Scientist: The target is a DUF4224 domain-containing protein: MTQYLSRNELCELTGTPRRARQISWLTEQGWPFVVTVQGQIRVARAYHDKRLGISEHGTGRATRADVPLNLDAA

The starting antibody Fv, numbered sequentially along its heavy (H:) and light (L:) chains, is: VH: EVQLVESGGDLVKPGGSLKLSCAASRFTFSYFTMSWVRQTPDKRLEWVATIMNNGDTSYYPDSVKGRFTISRDNAKNTLYLQMSSLRSEDTAMYYCARGLYGALGYWGQGTSVTVSS VL: DVVMTQTPLSLPVSLGDQASISCRSSQSVLDDYGDNYLHWYLQKPGQSPKVLMYKASSRASGVSDRFSGSGSGTDFTLKISRVEAEDLGVYFCSQNQEMRYTFGAGTKLELK

Predicted starting complex, target first:
């Protein structure tokens, strides 16, 4: 699994395919993100999964539910 | 565990209408994209509709566009599929599915729709 | 529409065999974020489909490490290192680029 959300996952999270509306939504909802020089929106997968209560992909060993998401974003 | 329970499948005549429901529980329904996928009698899977988490945007294949409407009620944790102008080729098992990681991460048990004279 | 072609359509095996299932898309499912929108599902007899692999190679929660997925762009492979009885059923690949889903016809994994 990549460490950032894909284009489709950003669409699913924000409810819109529009980049400017995605940025607005992330800002208003307090989601940490950056925008690359190519214009790609980067939201950390670990932060997303923790905030939404998701533990659905295999990472080898289950982690505790309280793992800090910001340590996984780098 | 995510739970999705479909209902409302029936035997209907061509040209008829039917509304399917999917009751969602054990997750925060309003966070997730929801979809309908059908399995035809030859066991092929066909995507039918997707609705975004907030309900504002929906997607359909051409085969059902204009005849089917997906909707959701986030206060009731319920997904719907309104089907009209039904045809024999709409005969299928209809599954409710929750989006995850760009895929259909969880599926219900299905509800059966038969369109026959 | 993106056409998904699975081979083989039927795969008879003995328990303990290695198994390999191919999925090819009519156009690339790789996006500009570097993700392949190719997913694998297993439908066991009498059950609904269940997600097996996300984005070509990421196992869903609870899926054995006997399953591995590979490929990029248009050509993808699902491998099972040692087939067990609970692996029997129909495997589907799918893509959903542009929020539009299409599925392969399925590969039935069955005992010889």

All structures and binding outcomes here come from computation rather than experiment.

The first mutant is H:Y101M/L:M99N. In CDR-H3, H:Tyr101 touches target Met1, Ile54 and Glu56 and hydrogen-bonds to Asp49, while L:Met99 in CDR-L3 rests against Asn8. Does the pair reduce affinity?

Colleague: Yes, predicted affinity falls sharply, so the starting design remains our reference. The mutant has no reliable pose. Losing the tyrosine's ring and hydroxyl is a plausible cause, but the two changes cannot be separated.

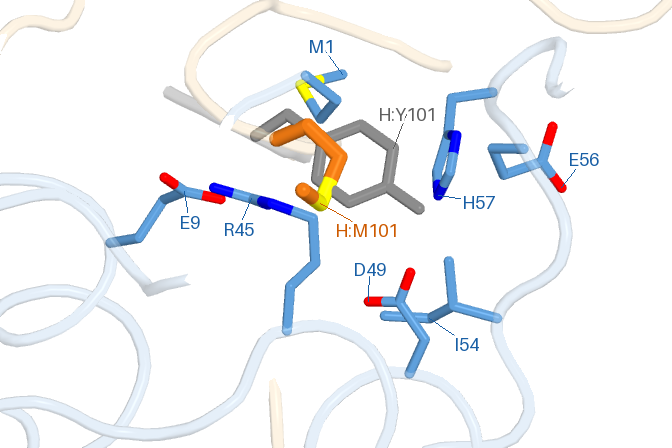
H:Y101M, overlaid on the earlier pose near target Met1, Asp49, Ile54 and Glu56, with the old side chain gray, the new orange and the target's residues blue. Each close-up shows one of several predicted models, with close polar atoms joined by dashes; only those that persist from model to model count as bonds in the text.

Scientist: In H:M52L/L:D35N, the CDR-H2 methionine touches target Cys11 and Gly15, and the CDR-L1 aspartate touches Ser6 and hydrogen-bonds to Thr2. Which binds more tightly, mutant or reference?

Colleague: The mutant, by a large predicted margin, and it becomes the reference. H:Leu52 additionally reaches Thr16, while H:Asn54 and H:Thr57 settle against Gly15 and Pro17. L:Asn35 keeps the aspartate's contacts without its charge. A snugger loop or the removed charge could be responsible.

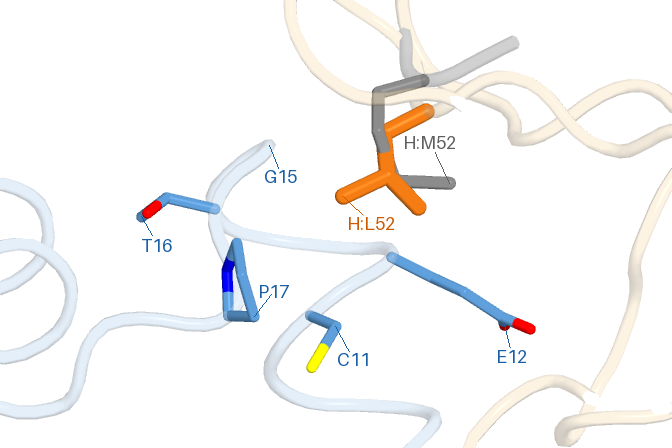
H:M52L beside target Cys11, Gly15, Thr16 and Pro17.

Scientist: H:Phe27 in CDR-H1 has no lasting contact with the target. Does H:F27I make a better binder?

Colleague: No, the prediction is about the same, and we keep phenylalanine. Isoleucine makes no lasting contact either, which probably explains the indifference.

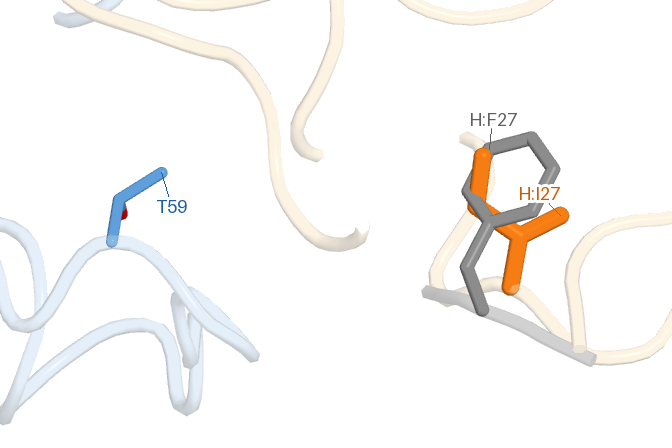
H:F27I with target Thr59.

Scientist: H:Asn53 in CDR-H2 hydrogen-bonds to the backbone of target Glu12 and Leu13. Does H:N53D weaken binding?

Colleague: Yes, severely in the prediction, so asparagine stays. Aspartate bonds to the Gly15 backbone instead. Asparagine's amide can donate hydrogen bonds to carbonyls at the end of this target helix. A carboxylate cannot, and may also be repelled by Glu12.

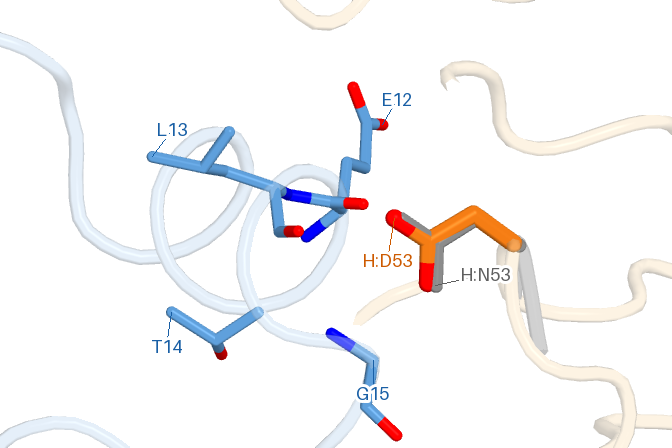
H:N53D beside target Glu12, Leu13 and Gly15.

Scientist: L:Tyr37 in CDR-L1 lies against target Ser6 and Asn8 and bonds to the backbone of Arg7 and Asn8. How does L:Y37E compare with the reference?

Colleague: It is predicted to bind more tightly and becomes the new reference. Glutamate hydrogen-bonds to Ser6 and still touches Asn8. Nearby, L:Asp31 gains a bond to the Arg7 backbone, and L:Tyr33 now leans on Ile41. Replacing the bulky ring may let the loop seat better.

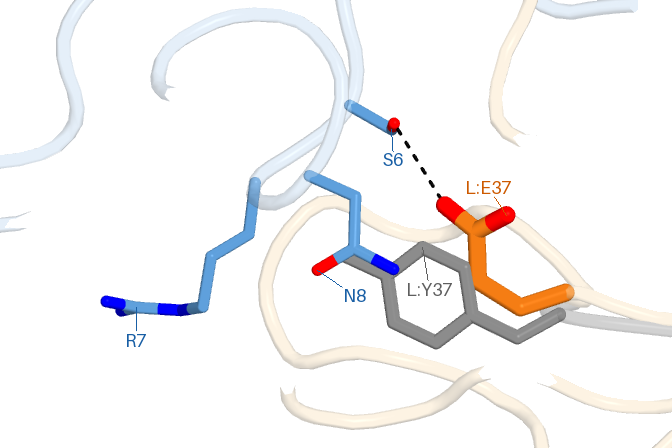
L:Y37E beside target Ser6, Arg7 and Asn8.

Scientist: L:Met99 now touches target Asn8 and Glu12. Is L:M99H an improvement?

Colleague: No, predicted binding is similar, so we retain methionine. Histidine keeps both contacts, reaches Cys11 and hydrogen-bonds to Glu12. The cost of shedding water from polar groups may cancel that gain.

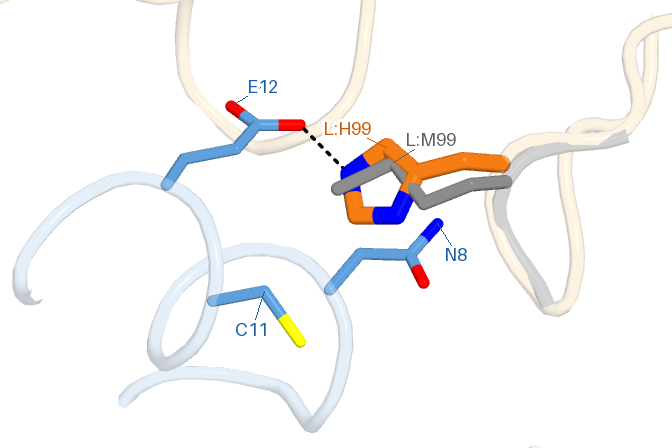
L:M99H beside target Asn8, Cys11 and Glu12.

Scientist: H:Tyr106 in CDR-H3 touches and hydrogen-bonds to target Glu56. Does H:Y106L lower affinity?

Colleague: No, computed affinity holds, and the reference stands. Leucine loses the contact, but L:Tyr54 now meets Glu56 and may compensate.

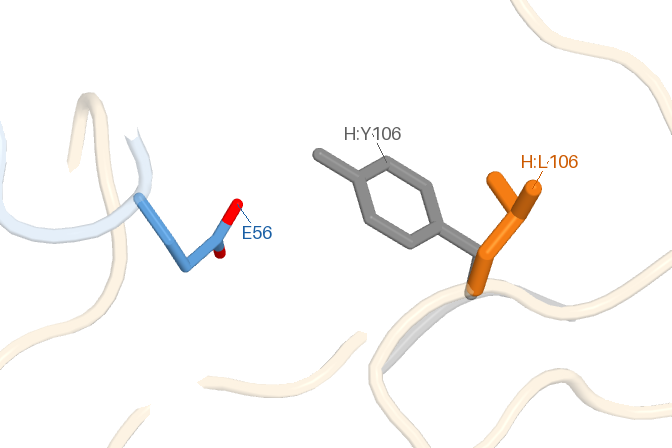
H:Y106L with target Glu56.

Scientist: L:Glu37 bonds to target Ser6 and touches Asn8. Which is tighter, L:E37N or the reference?

Colleague: They look equivalent in the prediction, so glutamate stays. Asparagine only grazes both residues. That suggests the earlier gain owes more to replacing tyrosine than to the negative charge or the Ser6 bond.

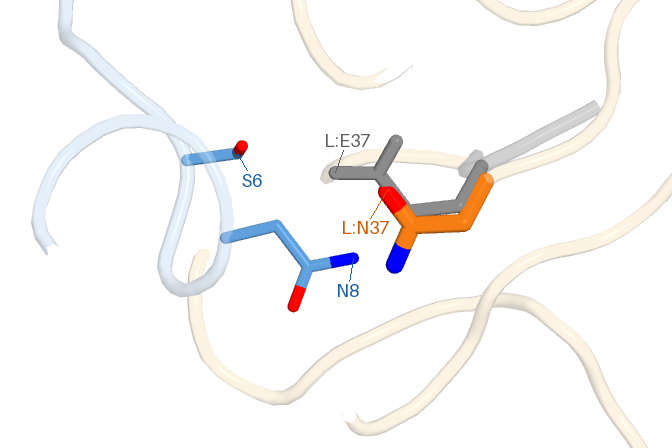
L:E37N beside target Ser6 and Asn8.

Scientist: L:Asp32 in CDR-L1 forms a salt bridge with target Arg7, and its backbone bonds to Gln40. Does L:D32Y improve binding?

Colleague: No, it is predicted to be no different, and is not kept. Tyrosine gives up the salt bridge, but rests on Gln40 and bonds to the Gln38 backbone. The main-chain bond to Gln40 survives and may matter more than the charge.

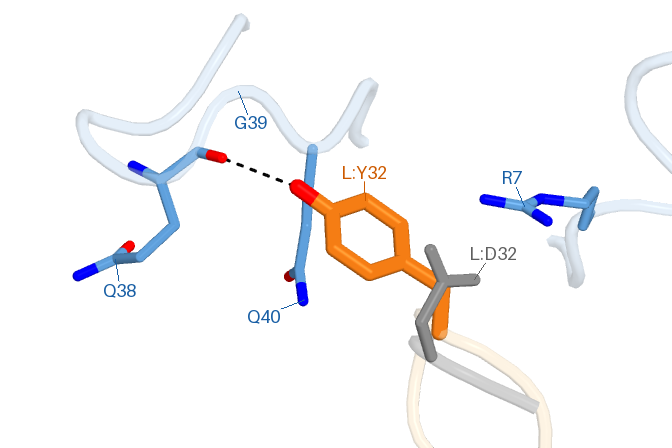
L:D32Y beside target Arg7, Gln38 and Gln40.

Scientist: L:Asn35 touches target Thr2 and Ser6, hydrogen-bonding to Thr2. Does L:N35T cost affinity?

Colleague: No, modelled affinity is about level, and we keep asparagine. Threonine retains only the Ser6 contact, so the Thr2 bond seems dispensable.

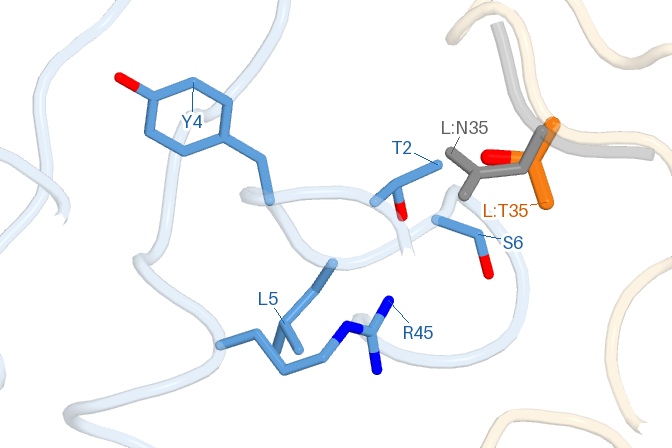
L:N35T beside target Thr2 and Ser6.

Scientist: L:E37T/L:Q97S replaces the glutamate contacting target Ser6 and Asn8, along with a CDR-L3 glutamine that brushes Asn8. Does mutant or reference bind more tightly?

Colleague: The reference does, the prediction says, and it stays. Both new residues merely skim Asn8. The L:Asp31 bond to Arg7 and the L:Tyr33 contact with Ile41 disappear. Branched threonine might unsettle CDR-L1, but the serine could equally contribute.

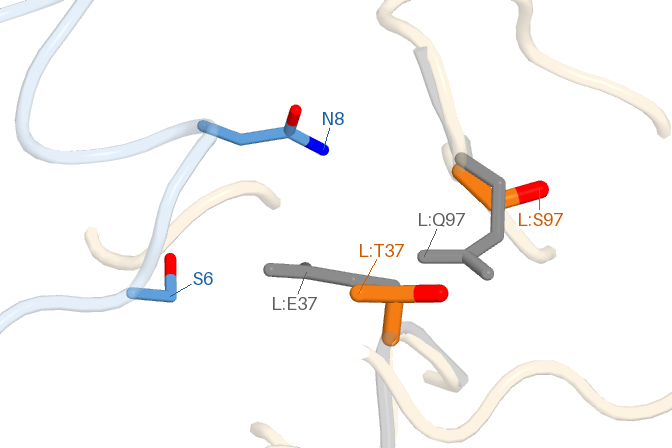
L:E37T/L:Q97S beside target Ser6 and Asn8.

Scientist: Back at L:Asp32, with its bridge to target Arg7 and backbone bond to Gln40, does L:D32S give a better binder?

Colleague: No, the computed result is much the same, and aspartate stays. Serine keeps only the backbone bond, which any of these three residues can supply. Again the salt bridge looks optional.

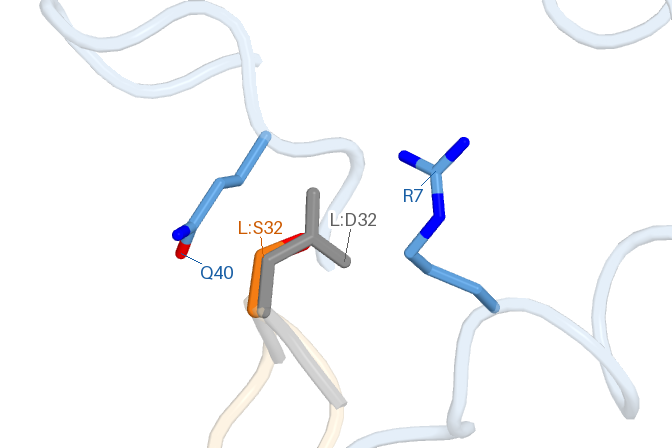
L:D32S beside target Arg7 and Gln40.

Scientist: L:Asn96 in CDR-L3 bonds to target Asn8 through its backbone. Does L:N96L reduce affinity?

Colleague: No, predicted affinity is essentially unchanged, as is the reference. Leucine keeps that bond and adds side-chain contact with Asn8. The swap is probably tolerated because the main chain does the bonding.

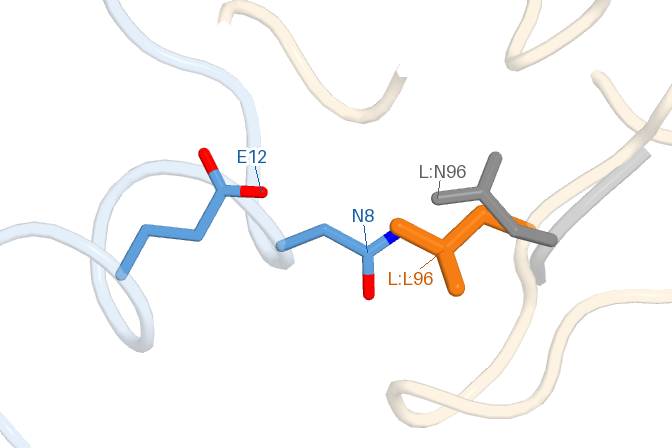
L:N96L beside target Asn8 and Glu12.

Scientist: H:Tyr31 in CDR-H1 rests against target Leu52. Which is tighter, H:Y31H or the reference?

Colleague: Neither, by prediction, so tyrosine stays. Histidine makes the same contact, and a smaller ring apparently suffices.

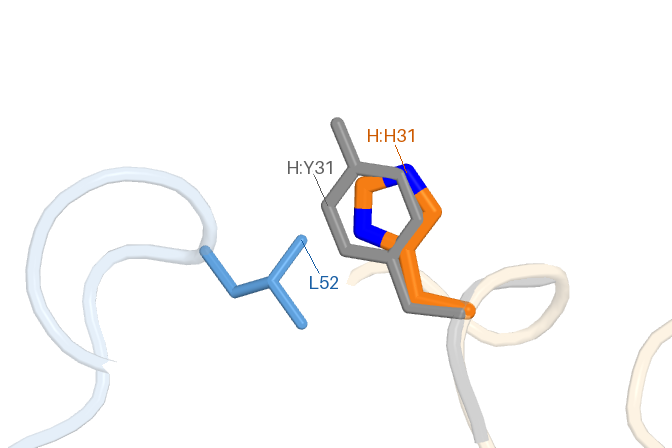
H:Y31H beside target Leu52.

Scientist: L:Ser61 in CDR-L2 touches target Glu56, and their backbones hydrogen-bond. Does L:S61H bind better?

Colleague: No, it is expected to bind about as well, and we keep serine. Histidine only brushes Ser55 and Glu56, and H:Tyr106 loses its packing against Glu56. These contacts seem to contribute little.

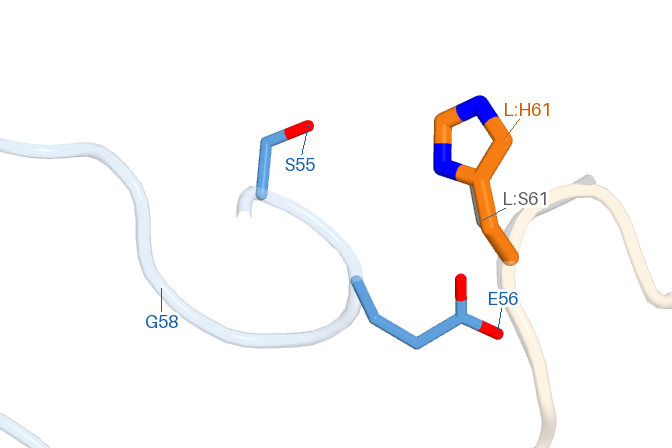
L:S61H beside target Ser55 and Glu56.

Scientist: H:Tyr101 now touches target Met1, Glu9, Arg45, Asp49, Glu56 and His57, hydrogen-bonding to Asp49 and His57. Does H:Y101L weaken binding?

Colleague: Yes, predicted binding is weaker, so tyrosine stays. Leucine reaches only Met1 and Glu56, while L:Tyr54 loses its contact with Met1 and L:Ser58 its bond there. Like methionine, leucine lacks the ring and hydroxyl that appear to suit this largely polar pocket.

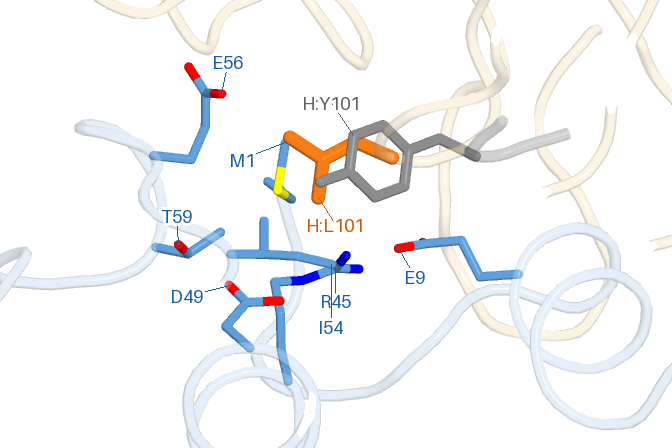
H:Y101L among target Met1, Glu9, Arg45, Asp49 and Glu56.

Scientist: In H:N54Q/L:N35S, the CDR-H2 asparagine touches target Gly15 and bonds to its backbone, and the CDR-L1 asparagine contacts Thr2 and Ser6. How do mutant and reference compare?

Colleague: They come out alike in predicted binding, and both asparagines stay. Glutamine makes no lasting contact and serine just grazes Ser6, so neither asparagine seems essential.

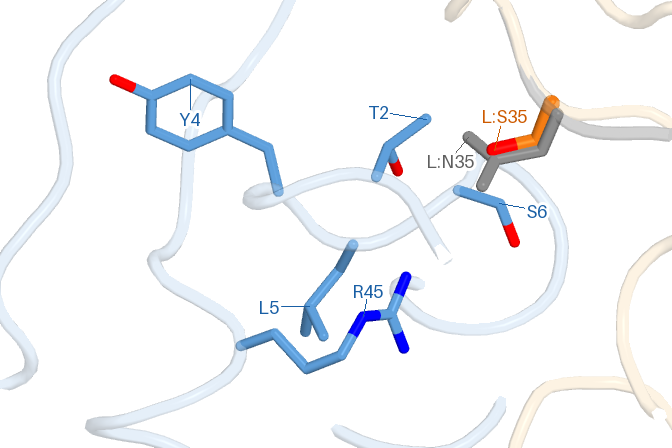
L:N35S beside target Thr2 and Ser6.

Scientist: H:Gly102 in CDR-H3 lightly touches target Glu9 and Glu12. Does H:G102H make a better binder?

Colleague: No, a far worse one by prediction, so glycine stays. Histidine touches and hydrogen-bonds to Asn8 and Glu12, but CDR-H2 loses contact with Thr16 and Pro17, and L:Asp31 loses its Arg7 bond. The added bulk probably wedges the partners out of their fit.

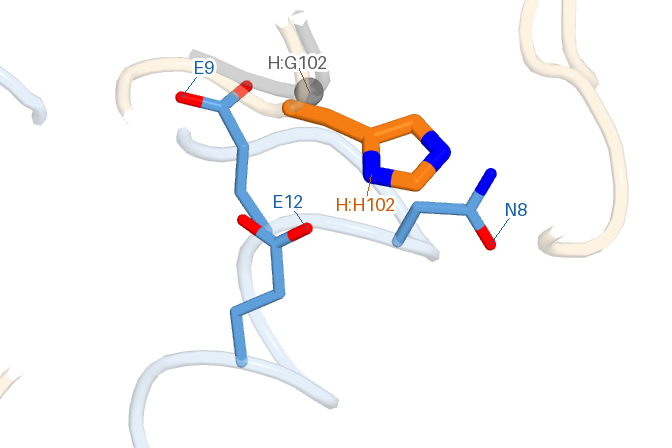
H:G102H beside target Asn8, Glu9 and Glu12.

Scientist: Which design is best overall?

Colleague: The one carrying H:M52L/L:D35N/L:Y37E, which has a confidently modelled interface and is predicted to bind far better than the start: VH: EVQLVESGGDLVKPGGSLKLSCAASRFTFSYFTMSWVRQTPDKRLEWVATILNNGDTSYYPDSVKGRFTISRDNAKNTLYLQMSSLRSEDTAMYYCARGLYGALGYWGQGTSVTVSS VL: DVVMTQTPLSLPVSLGDQASISCRSSQSVLDDYGNNELHWYLQKPGQSPKVLMYKASSRASGVSDRFSGSGSGTDFTLKISRVEAEDLGVYFCSQNQEMRYTFGAGTKLELK

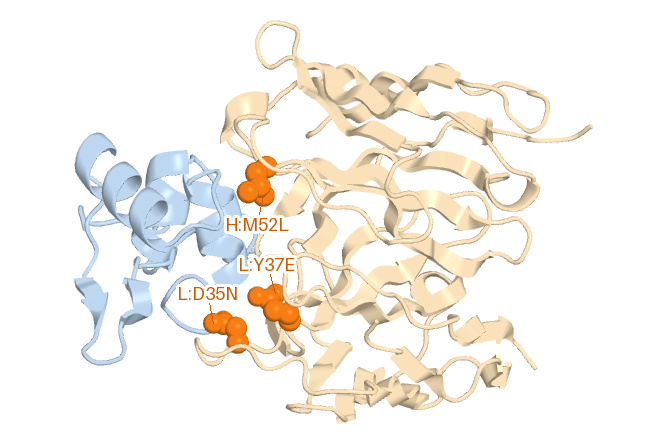
The final complex, with the target pale blue, the binder pale orange and the changed side chains as orange spheres.

Scientist: So what does this target want from a binder?

Colleague: The predictions favor tyrosine at H:101, reaching target Asp49 and His57, with glycine at H:102 leaving room beside the helix. They favor asparagine at H:53 to bond to the backbone of target Glu12 and Leu13, and glutamate or asparagine over tyrosine at L:37. Leucine at H:52, against target Cys11, Gly15 and Thr16, and a neutral polar residue at L:35 are favored as a pair. L:32 and L:96 seem to work through their backbones and tolerate different side chains.

The predictions argue against an acid at H:53, an aliphatic residue at H:101, bulk at H:102 and the L:E37T/L:Q97S combination. They also suggest that extra hydrogen bonds offer little if they disturb how the surrounding loops sit.